User: The surface this nanobody covers on its target, a toxin from Gammaproteobacteria, is mostly helical and rich in acidic and aromatic residues, with a short strand alongside.

Target: MSEYRLSEAAEQDLRDMYEFGFREFGELQADQFYNKLFDRIELMIDSPMLGKAADEIYPGLRRFEFTPYVVFYQIKDYGIYVLRLLRQSQIVKARHFETSLESDS

Starting nanobody: EVQLQASGGGFVQPGGSLRLSCAASGYLGGYPYMGWFRQAPGKEREFVSAIKRSSSGETYYADSVKGRFTISRDNSKNTVYLQMNSLRAEDTATYYCAPLLYPSRRGSPVGYDYWGQGTQVTVSS

Predicted structure:
């Protein structure tokens, strides 16, 4: 019933995060951080309201912190749709999400 | 750019064995896993198995293949293998390999970019 899906942009964000972590901290630490992130995503599937509303950035957007990143998502009938993973230091604007929206053919 | 080449398929009788290989060329950065998928005629592509690229080598299997299939890789981390034992007619499919962000548990089992040509496995008496 409950599942997560990733936008193409979120997929690229995750690849960038893993590669950065691998390069800066090595494979072991990159793997540990990555696994903890997916543990948190699975928690959010079960309790999607634990994150915070971010409607001021884009209507229907929600977020949760995973330092030094923020994960942006929407609640869907199937669970959650992850739109982006951005660093906390980034200036976040609506355009970051316009190409990540799930297509309703 | 990553290119994946699956090979080792063939025709085999029920109860038989085959070993598939997947050779990757190019940069696999950002994808912590390599995995096997299969697609039978008239069915959707389904997850078979995955192995983590890290030294831990953590493995994952679909319930339908546990105990019969074994995923492994060589020391280069650019080649993975799928040892398929005790093959059954329902294992007949085209087998694909792909890099993965995370093995399918509660998420879509796709890496977006690659399925390649795959390799055909046919199990028939």
């Amino acid at each position: 019933m409950s599942e997560y899906r990733l936008s193409e942009a979120a997929e690229q964000d995750l690849r960038d995060m893993y590669e950065f972590g691998f390069r800066e901290f090595g494979e072991l630490q990159a793997d540990q951080f990555y696994n903890k992130l997916f543990d948190r995503i699975e928690l959010m599937i079960d309790s999607p309201m634990l994150g915070k509303a971010a409607d001021e950035i884009y209507p229907g957007l929600r977020r949760f912190e995973f330092t030094p990143y923020v994960v942006f998502y929407q609640i869907k009938d199937y669970g959650i749709y992850v739109l982006r993973l951005l660093r906390q230091s980034q200036i976040v604007k609506a355009r970051h999400f316009e190409t990540s929206l799930e297509s309703d053919s | 750019e990553v290119q994946l080449q699956a090979s080792g398929g063939g025709f085999v009788q029920p109860g038989g064995s085959l070993r598939l290989s997947c050779a990757a060329s190019g940069y696999l950065g950002g994808y912590p896993y390599m995995g096997w998928f299969r697609q039978a005629p008239g069915k959707e592509r389904e997850f078979v198995s995955a192995i983590k690229r890290s030294s831990s080598g953590e493995t994952y299997y679909a319930d339908s293949v546990k105990g019969r299939f074994t995923i492994s890789r060589d020391n280069s981390k650019n080649t993975v293998y799928l040892q398929m034992n005790s093959l059954r007619a329902e294992d007949t499919a085209t087998y694909y390999c792909a890099p993965l962000l995370y093995p399918s548990r509660r998420g879509s089992p796709v890496g977006y970019d690659y399925w390649g040509q795959g390799t055909q496995v046919t199990v028939s008496s």

How should I read the trials?

Model: Every structure and outcome here is computed by a model, with no binding measured. Each trial makes replacements in the baseline, the best nanobody so far. Numbering is sequential, not an antibody scheme.

User: What do P32M and L101A do?

Model: In CDR1, P32 rests on target Y18 and Y34. In CDR3, L101 lies against target E11 and R15, its backbone hydrogen-bonding to Y34. Predicted affinity decreases. No reliable pose emerges, perhaps because proline's rigidity or leucine's bulk is missed.

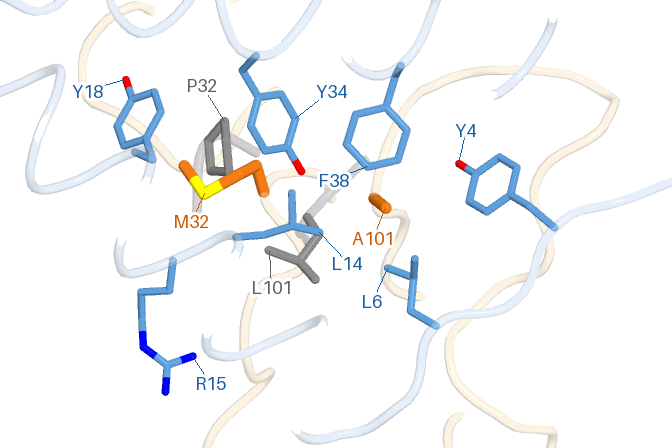
P32M and L101A near target Y18 and Y34, with old side chains gray, new ones orange and target residues blue. Each close-up shows one of several predicted models, with close polar atoms joined by dashes; the description keeps to bonds found in a majority of the models.

User: How about Y27F, Y31S and S108D?

Model: CDR1's Y27 hydrogen-bonds to target E19, Y31 leans on target R15, and CDR3's S108 grazes target Y4. The variant ranks far worse. Its placement is uncertain, but losing either tyrosine or adding acid could be responsible.

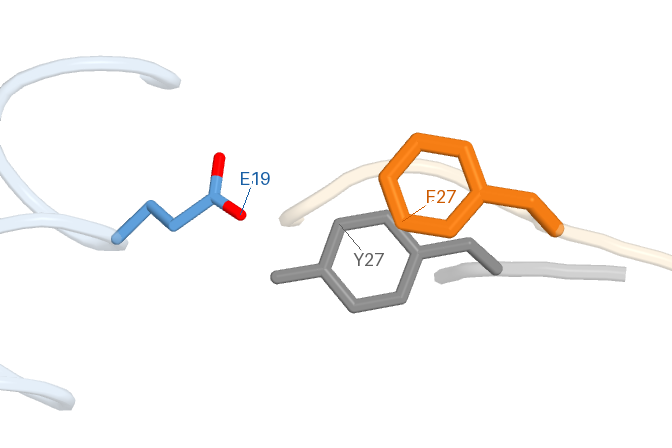
Y27F overlaid on the earlier pose, by target E19.

User: And G29H, L101N and R106M?

Model: G29 has no steady contact, and L101 sits as before. CDR3's R106 hydrogen-bonds to the target backbone at S2 and Y4, packs against I45 and forms a salt bridge with D46. The modelled interaction gets much weaker, with no dependable pose. Methionine cannot form that bridge, and asparagine offers less nonpolar surface.

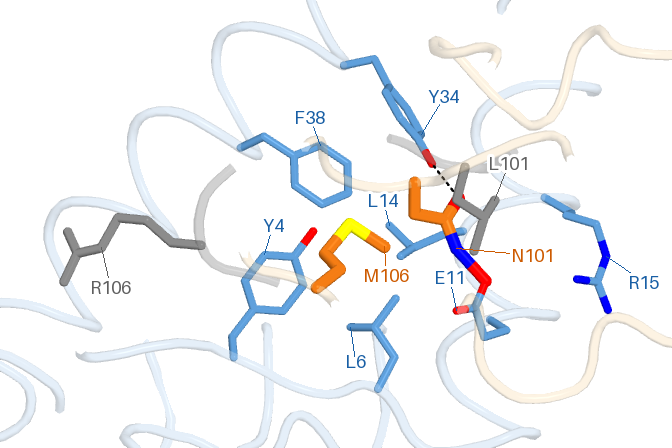
L101N and R106M with target Y4, L14 and Y34.

User: What about G30L with R106Y?

Model: CDR1's G30 skims target R15, Y18 and E19, while R106 pairs with target D46. This ranks worse. The model cannot settle on a pose; crowding at 30 or the lost charge may explain it.

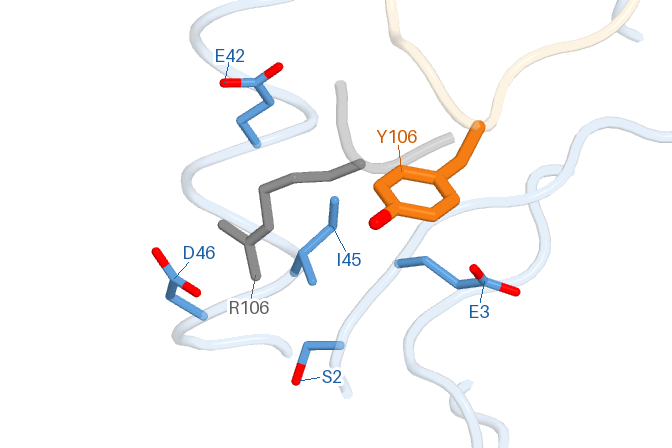
R106Y overlaid on the earlier pose, near target I45 and D46.

User: And G30Y with R106K?

Model: From those same contacts, predicted affinity decreases, again without a trustworthy pose. Lysine keeps the charge, so either arginine's broad hydrogen-bonding tip matters or tyrosine fits poorly at 30.

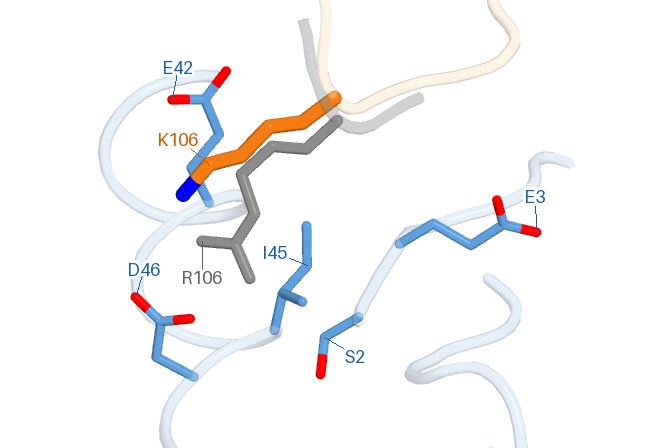
R106K near target E42, I45 and D46.

User: What happens with S55G and G111N?

Model: CDR2's S55 brushes target E27, and CDR3's G111 brushes target E11. The variant is predicted to bind more tightly and becomes the baseline. G55's backbone hydrogen-bonds to E27, while N111 makes only glancing contact. Binder K52 and S54 shift from target D31 toward E27, and G29 gains a backbone bond to target R15. Glycine may help CDR2 settle, though neither replacement is tested alone.

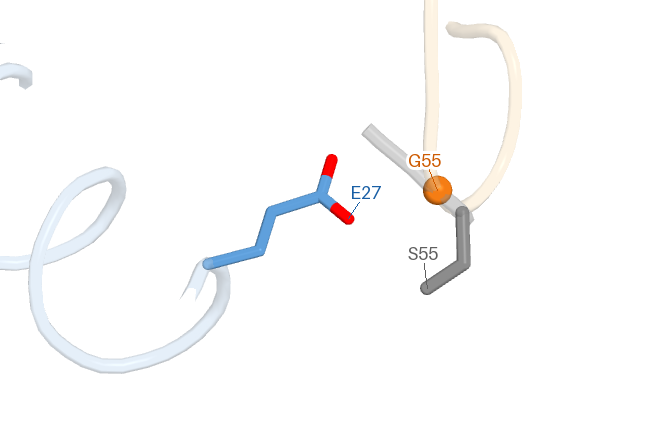
S55G beside target E27.

User: How do Y31M, L101F and Y102L fare?

Model: Y31 and L101 both touch target R15, and CDR3's Y102 lies on target Y34 and F38. Predicted affinity decreases sharply. No clear pose results, but shape may matter here, since all three newcomers are hydrophobic.

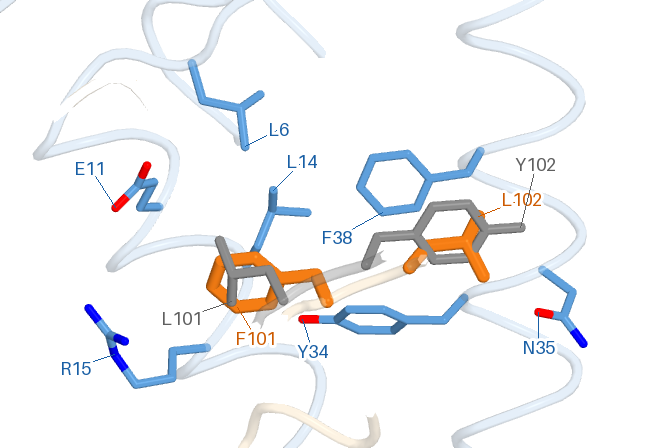
L101F and Y102L near target L14, Y34 and F38.

User: And Y27R with G30N?

Model: Y27 bonds to and packs against target E19, which G30 only skims. The modelled interaction gets weaker. N30 touches target R15 and bonds to E19, but R27 finds no steady partner and G29 loses its backbone bond. A favorable charge apparently needs suitable geometry too.

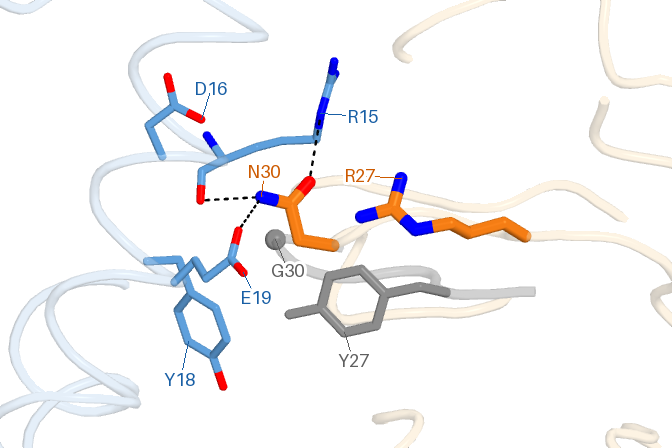
Y27R and G30N near target R15 and E19.

User: What of G29D, S54R and G107F?

Model: G29's backbone bonds to target R15, S54 bonds to target E27, and CDR3's G107 grazes target Y4. The ranking is essentially unchanged, so the baseline stays. R54 forms a salt bridge with target E19 and touches F22, while F107 covers target Y4 and L6. However, D29 brings like charge near E19 and Y27 loses its bond there, so gains and costs may cancel.

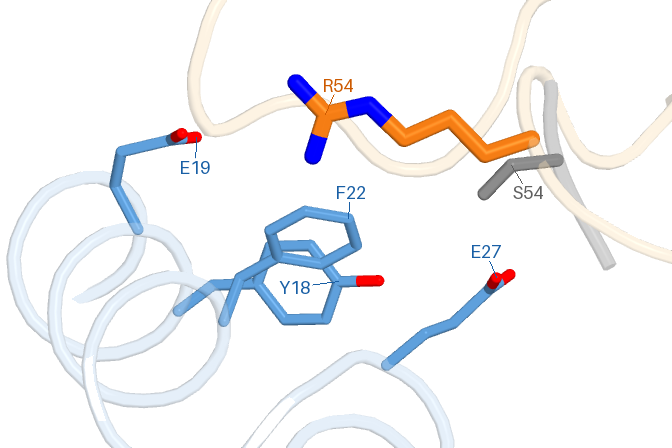
S54R near target E19, F22 and E27.

User: And G30E with R106H?

Model: G30 sits near target E19, and R106 bridges to target D46. The pair ranks far worse. The pose is unresolved, but glutamate could repel E19, and histidine is shorter than arginine and mostly neutral.

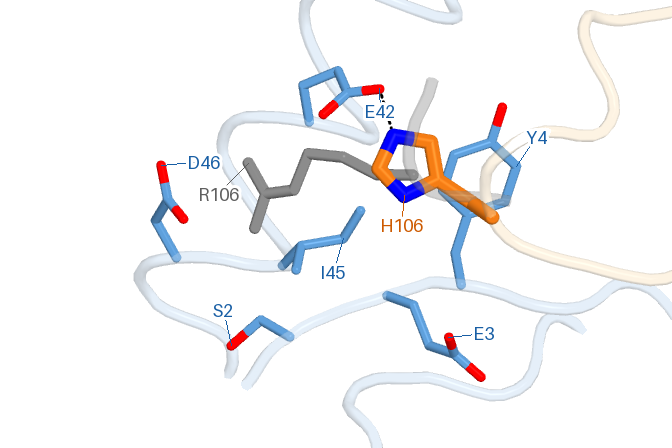
R106H near target I45 and D46.

User: What about L101I and S104R?

Model: L101 contacts target E11, R15 and Y34, while CDR3's S104 grazes target Y4. Predicted affinity holds about level, and neither is kept. I101 also reaches target L14 and F38, whereas R104 has no steady partner. The contacts do not explain why broader packing brings no gain.

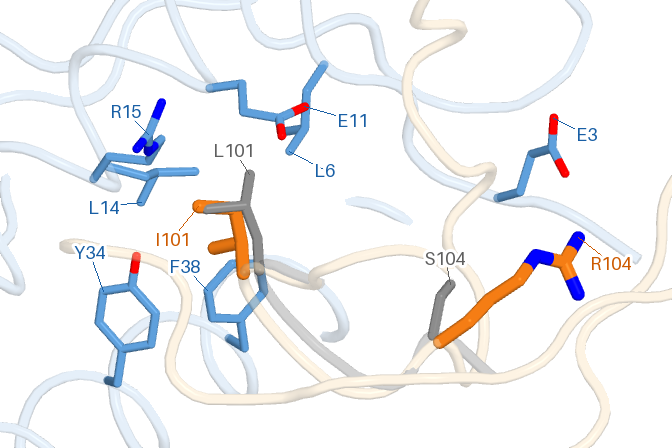
L101I and S104R with target E3, L14 and F38.

User: And L101K with S104E?

Model: From those same contacts, the variant is predicted to bind much more weakly. No convincing pose appears. Lysine may be too polar beside target L14, and glutamate may suit this acidic surface poorly.

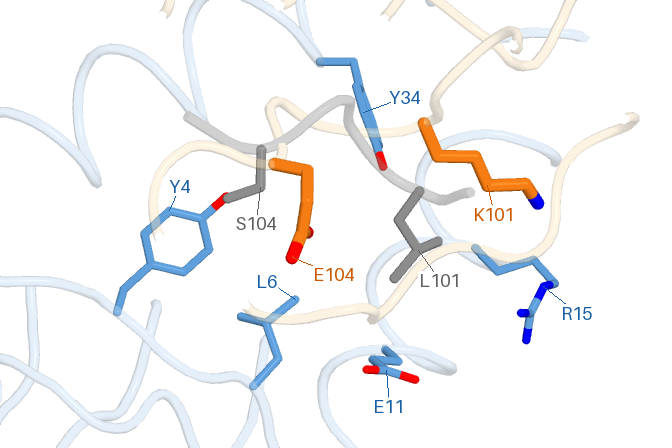
L101K and S104E near target Y4, E11 and Y34.

User: How about L101I with Y102R?

Model: L101 packs against target E11 and R15, and Y102 against target Y34 and F38. The modelled interaction gets stronger, and both enter the baseline. I101 adds target L14 and F38 while retaining the backbone bond to Y34. R102 hydrogen-bonds to target N35 and still lies on F38. Arginine's long stem and polar tip plausibly serve both roles, but the gain belongs to the pair.

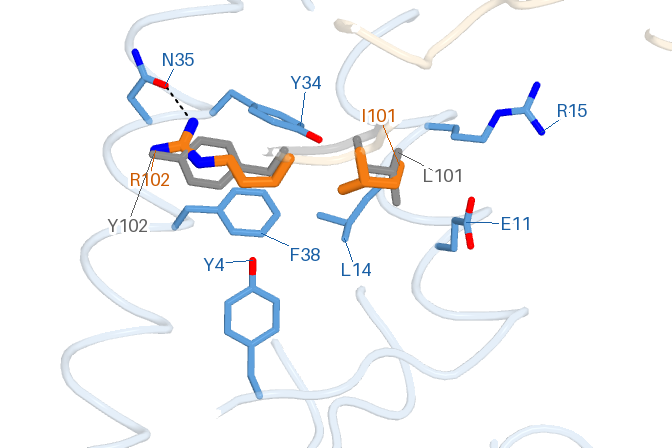
L101I and Y102R near target L14, N35 and F38.

User: And G30D with R102V?

Model: G30 skims target E19, and R102 spans target N35 and F38. Predicted affinity decreases steeply, leaving no credible pose. Valine's side chain cannot hydrogen-bond, and aspartate may repel E19.

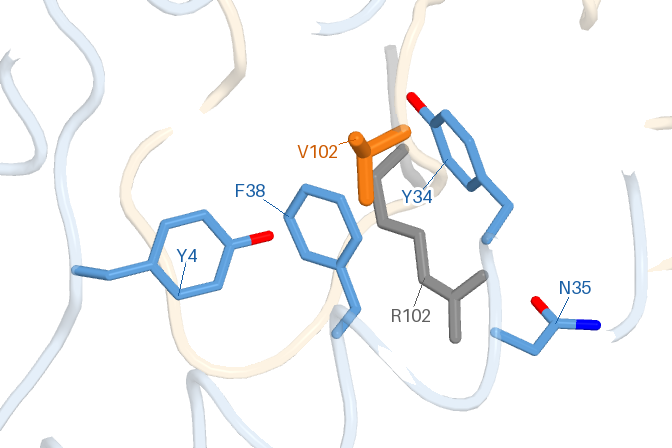
R102V near target N35 and F38.

User: What do Y27I and S104K do?

Model: Y27 bonds to target E19, while S104 brushes target Y4 and E42. The result ranks far worse. Neither new residue holds a contact, I101 leaves target L14, and S108 loses its hold on the target strand. The missing tyrosine hydroxyl may contribute.

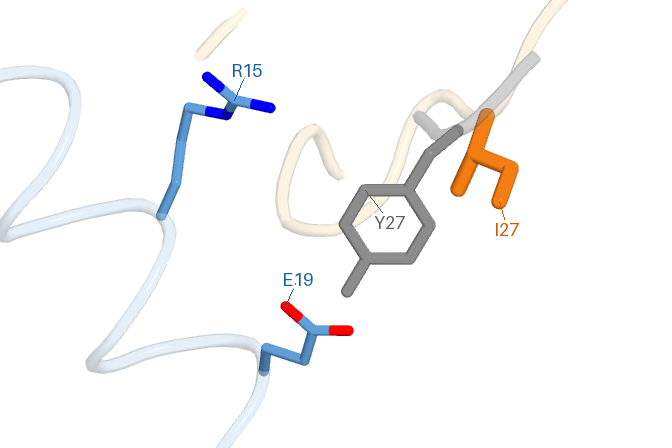
Y27I near target R15 and E19.

User: And G30S with S104R?

Model: G30 lightly touches target R15, Y18 and E19, and S104 target Y4 and E42. The modelled interaction gets far weaker, with no settled pose. S104R appears earlier without a net penalty, so suspicion falls on 30, where the loop may need glycine's flexibility.

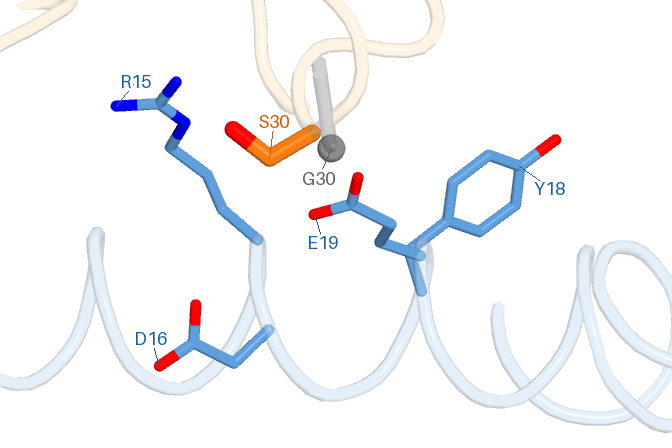
G30S overlaid on the earlier pose, near target R15 and E19.

User: What about V110G, N111G and Y112R?

Model: In CDR3, V110 grazes target E11, N111 has no steady contact, and Y112 packs against E11. Predicted affinity increases, making this the baseline. The restored G111 bonds to E11 through its backbone, while G110 and R112 touch the target only lightly. Flexibility and positive charge may suit this acidic edge, though their shares are unknown.

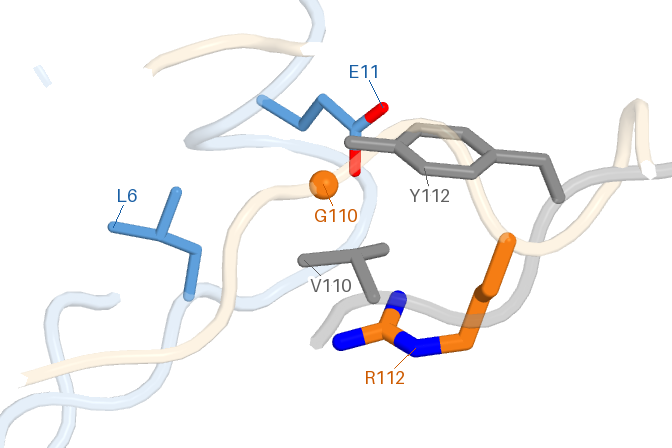
V110G and Y112R near target L6 and E11.

User: And S108D, G110D and R112N?

Model: S108 pairs backbone to backbone with target Y4, G110 brushes target E11, and R112 brushes target L6 and E11. This ranks far worse. None of the new residues keeps steady contact, and R106 loses its backbone bond to Y4. The added negative charge probably pushes the loop away.

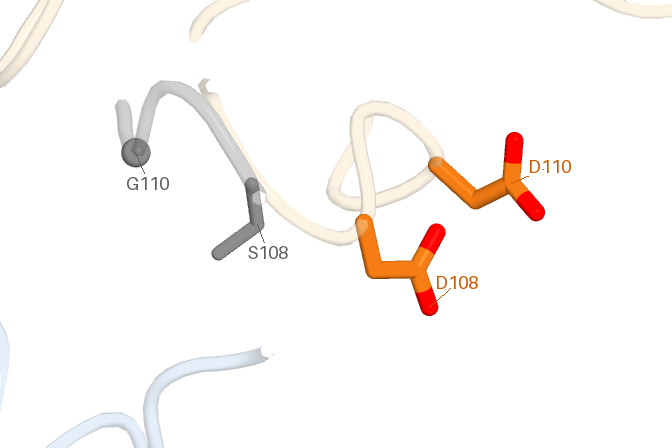
S108D and G110D, with the old binder overlaid on the new pose and no target residue close enough to draw.

User: How do Y31M, Y33T and I101L fare?

Model: Y31 bonds to target E11 and leans on R15, while CDR1's Y33 grazes target Y34 and N35. I101 nestles among target L6, E11, L14 and F38. The variant is predicted to bind far more weakly, without a reliable pose. Earlier baselines accommodate leucine, so the lost tyrosines are likelier causes.

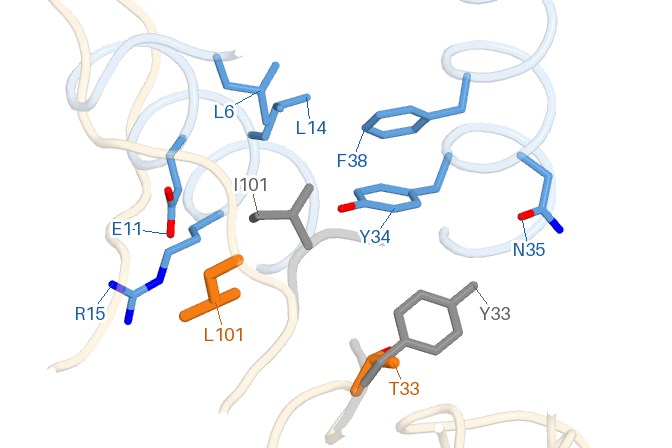
I101L and Y33T overlaid on the earlier pose, near target L14, Y34 and F38.

User: Which design is best overall, and what does this target want?

Model: The best carries S55G, L101I, Y102R, V110G and Y112R. It ranks far better than the start, and its predicted interface is confident.

Final nanobody: EVQLQASGGGFVQPGGSLRLSCAASGYLGGYPYMGWFRQAPGKEREFVSAIKRSGSGETYYADSVKGRFTISRDNSKNTVYLQMNSLRAEDTATYYCAPLIRPSRRGSPGGRDYWGQGTQVTVSS

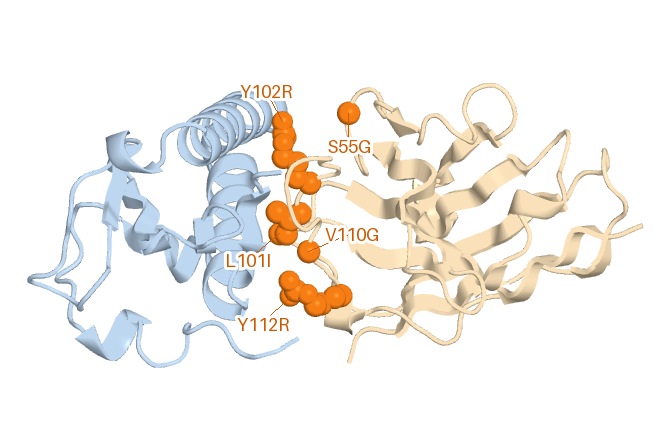
The final complex, with the target pale blue, the binder pale orange and side chains differing from the start as orange spheres.

Replacements always come in groups, so single-position lessons are inferences. The predictions favor a branched aliphatic residue at binder 101 against target L14 and F38, a long hydrogen-bonding side chain at 102 for target N35, and arginine at 106 for target D46. The backbones of 106 and 108 pair with target Y4.

In CDR1, they favor tyrosines at 27 and 31 for target E19 and E11, glycine at 30, and proline at 32 against target Y18 and Y34. Binder K52 meets target E27 and D31, while glycines at 55 and 111 offer their backbones to target E27 and E11.

They disfavor side chains at 30, small, polar or aromatic residues at 101, short hydrophobic ones at 102, and added acids in CDR3. Positive charge appears most useful where it reaches a partner.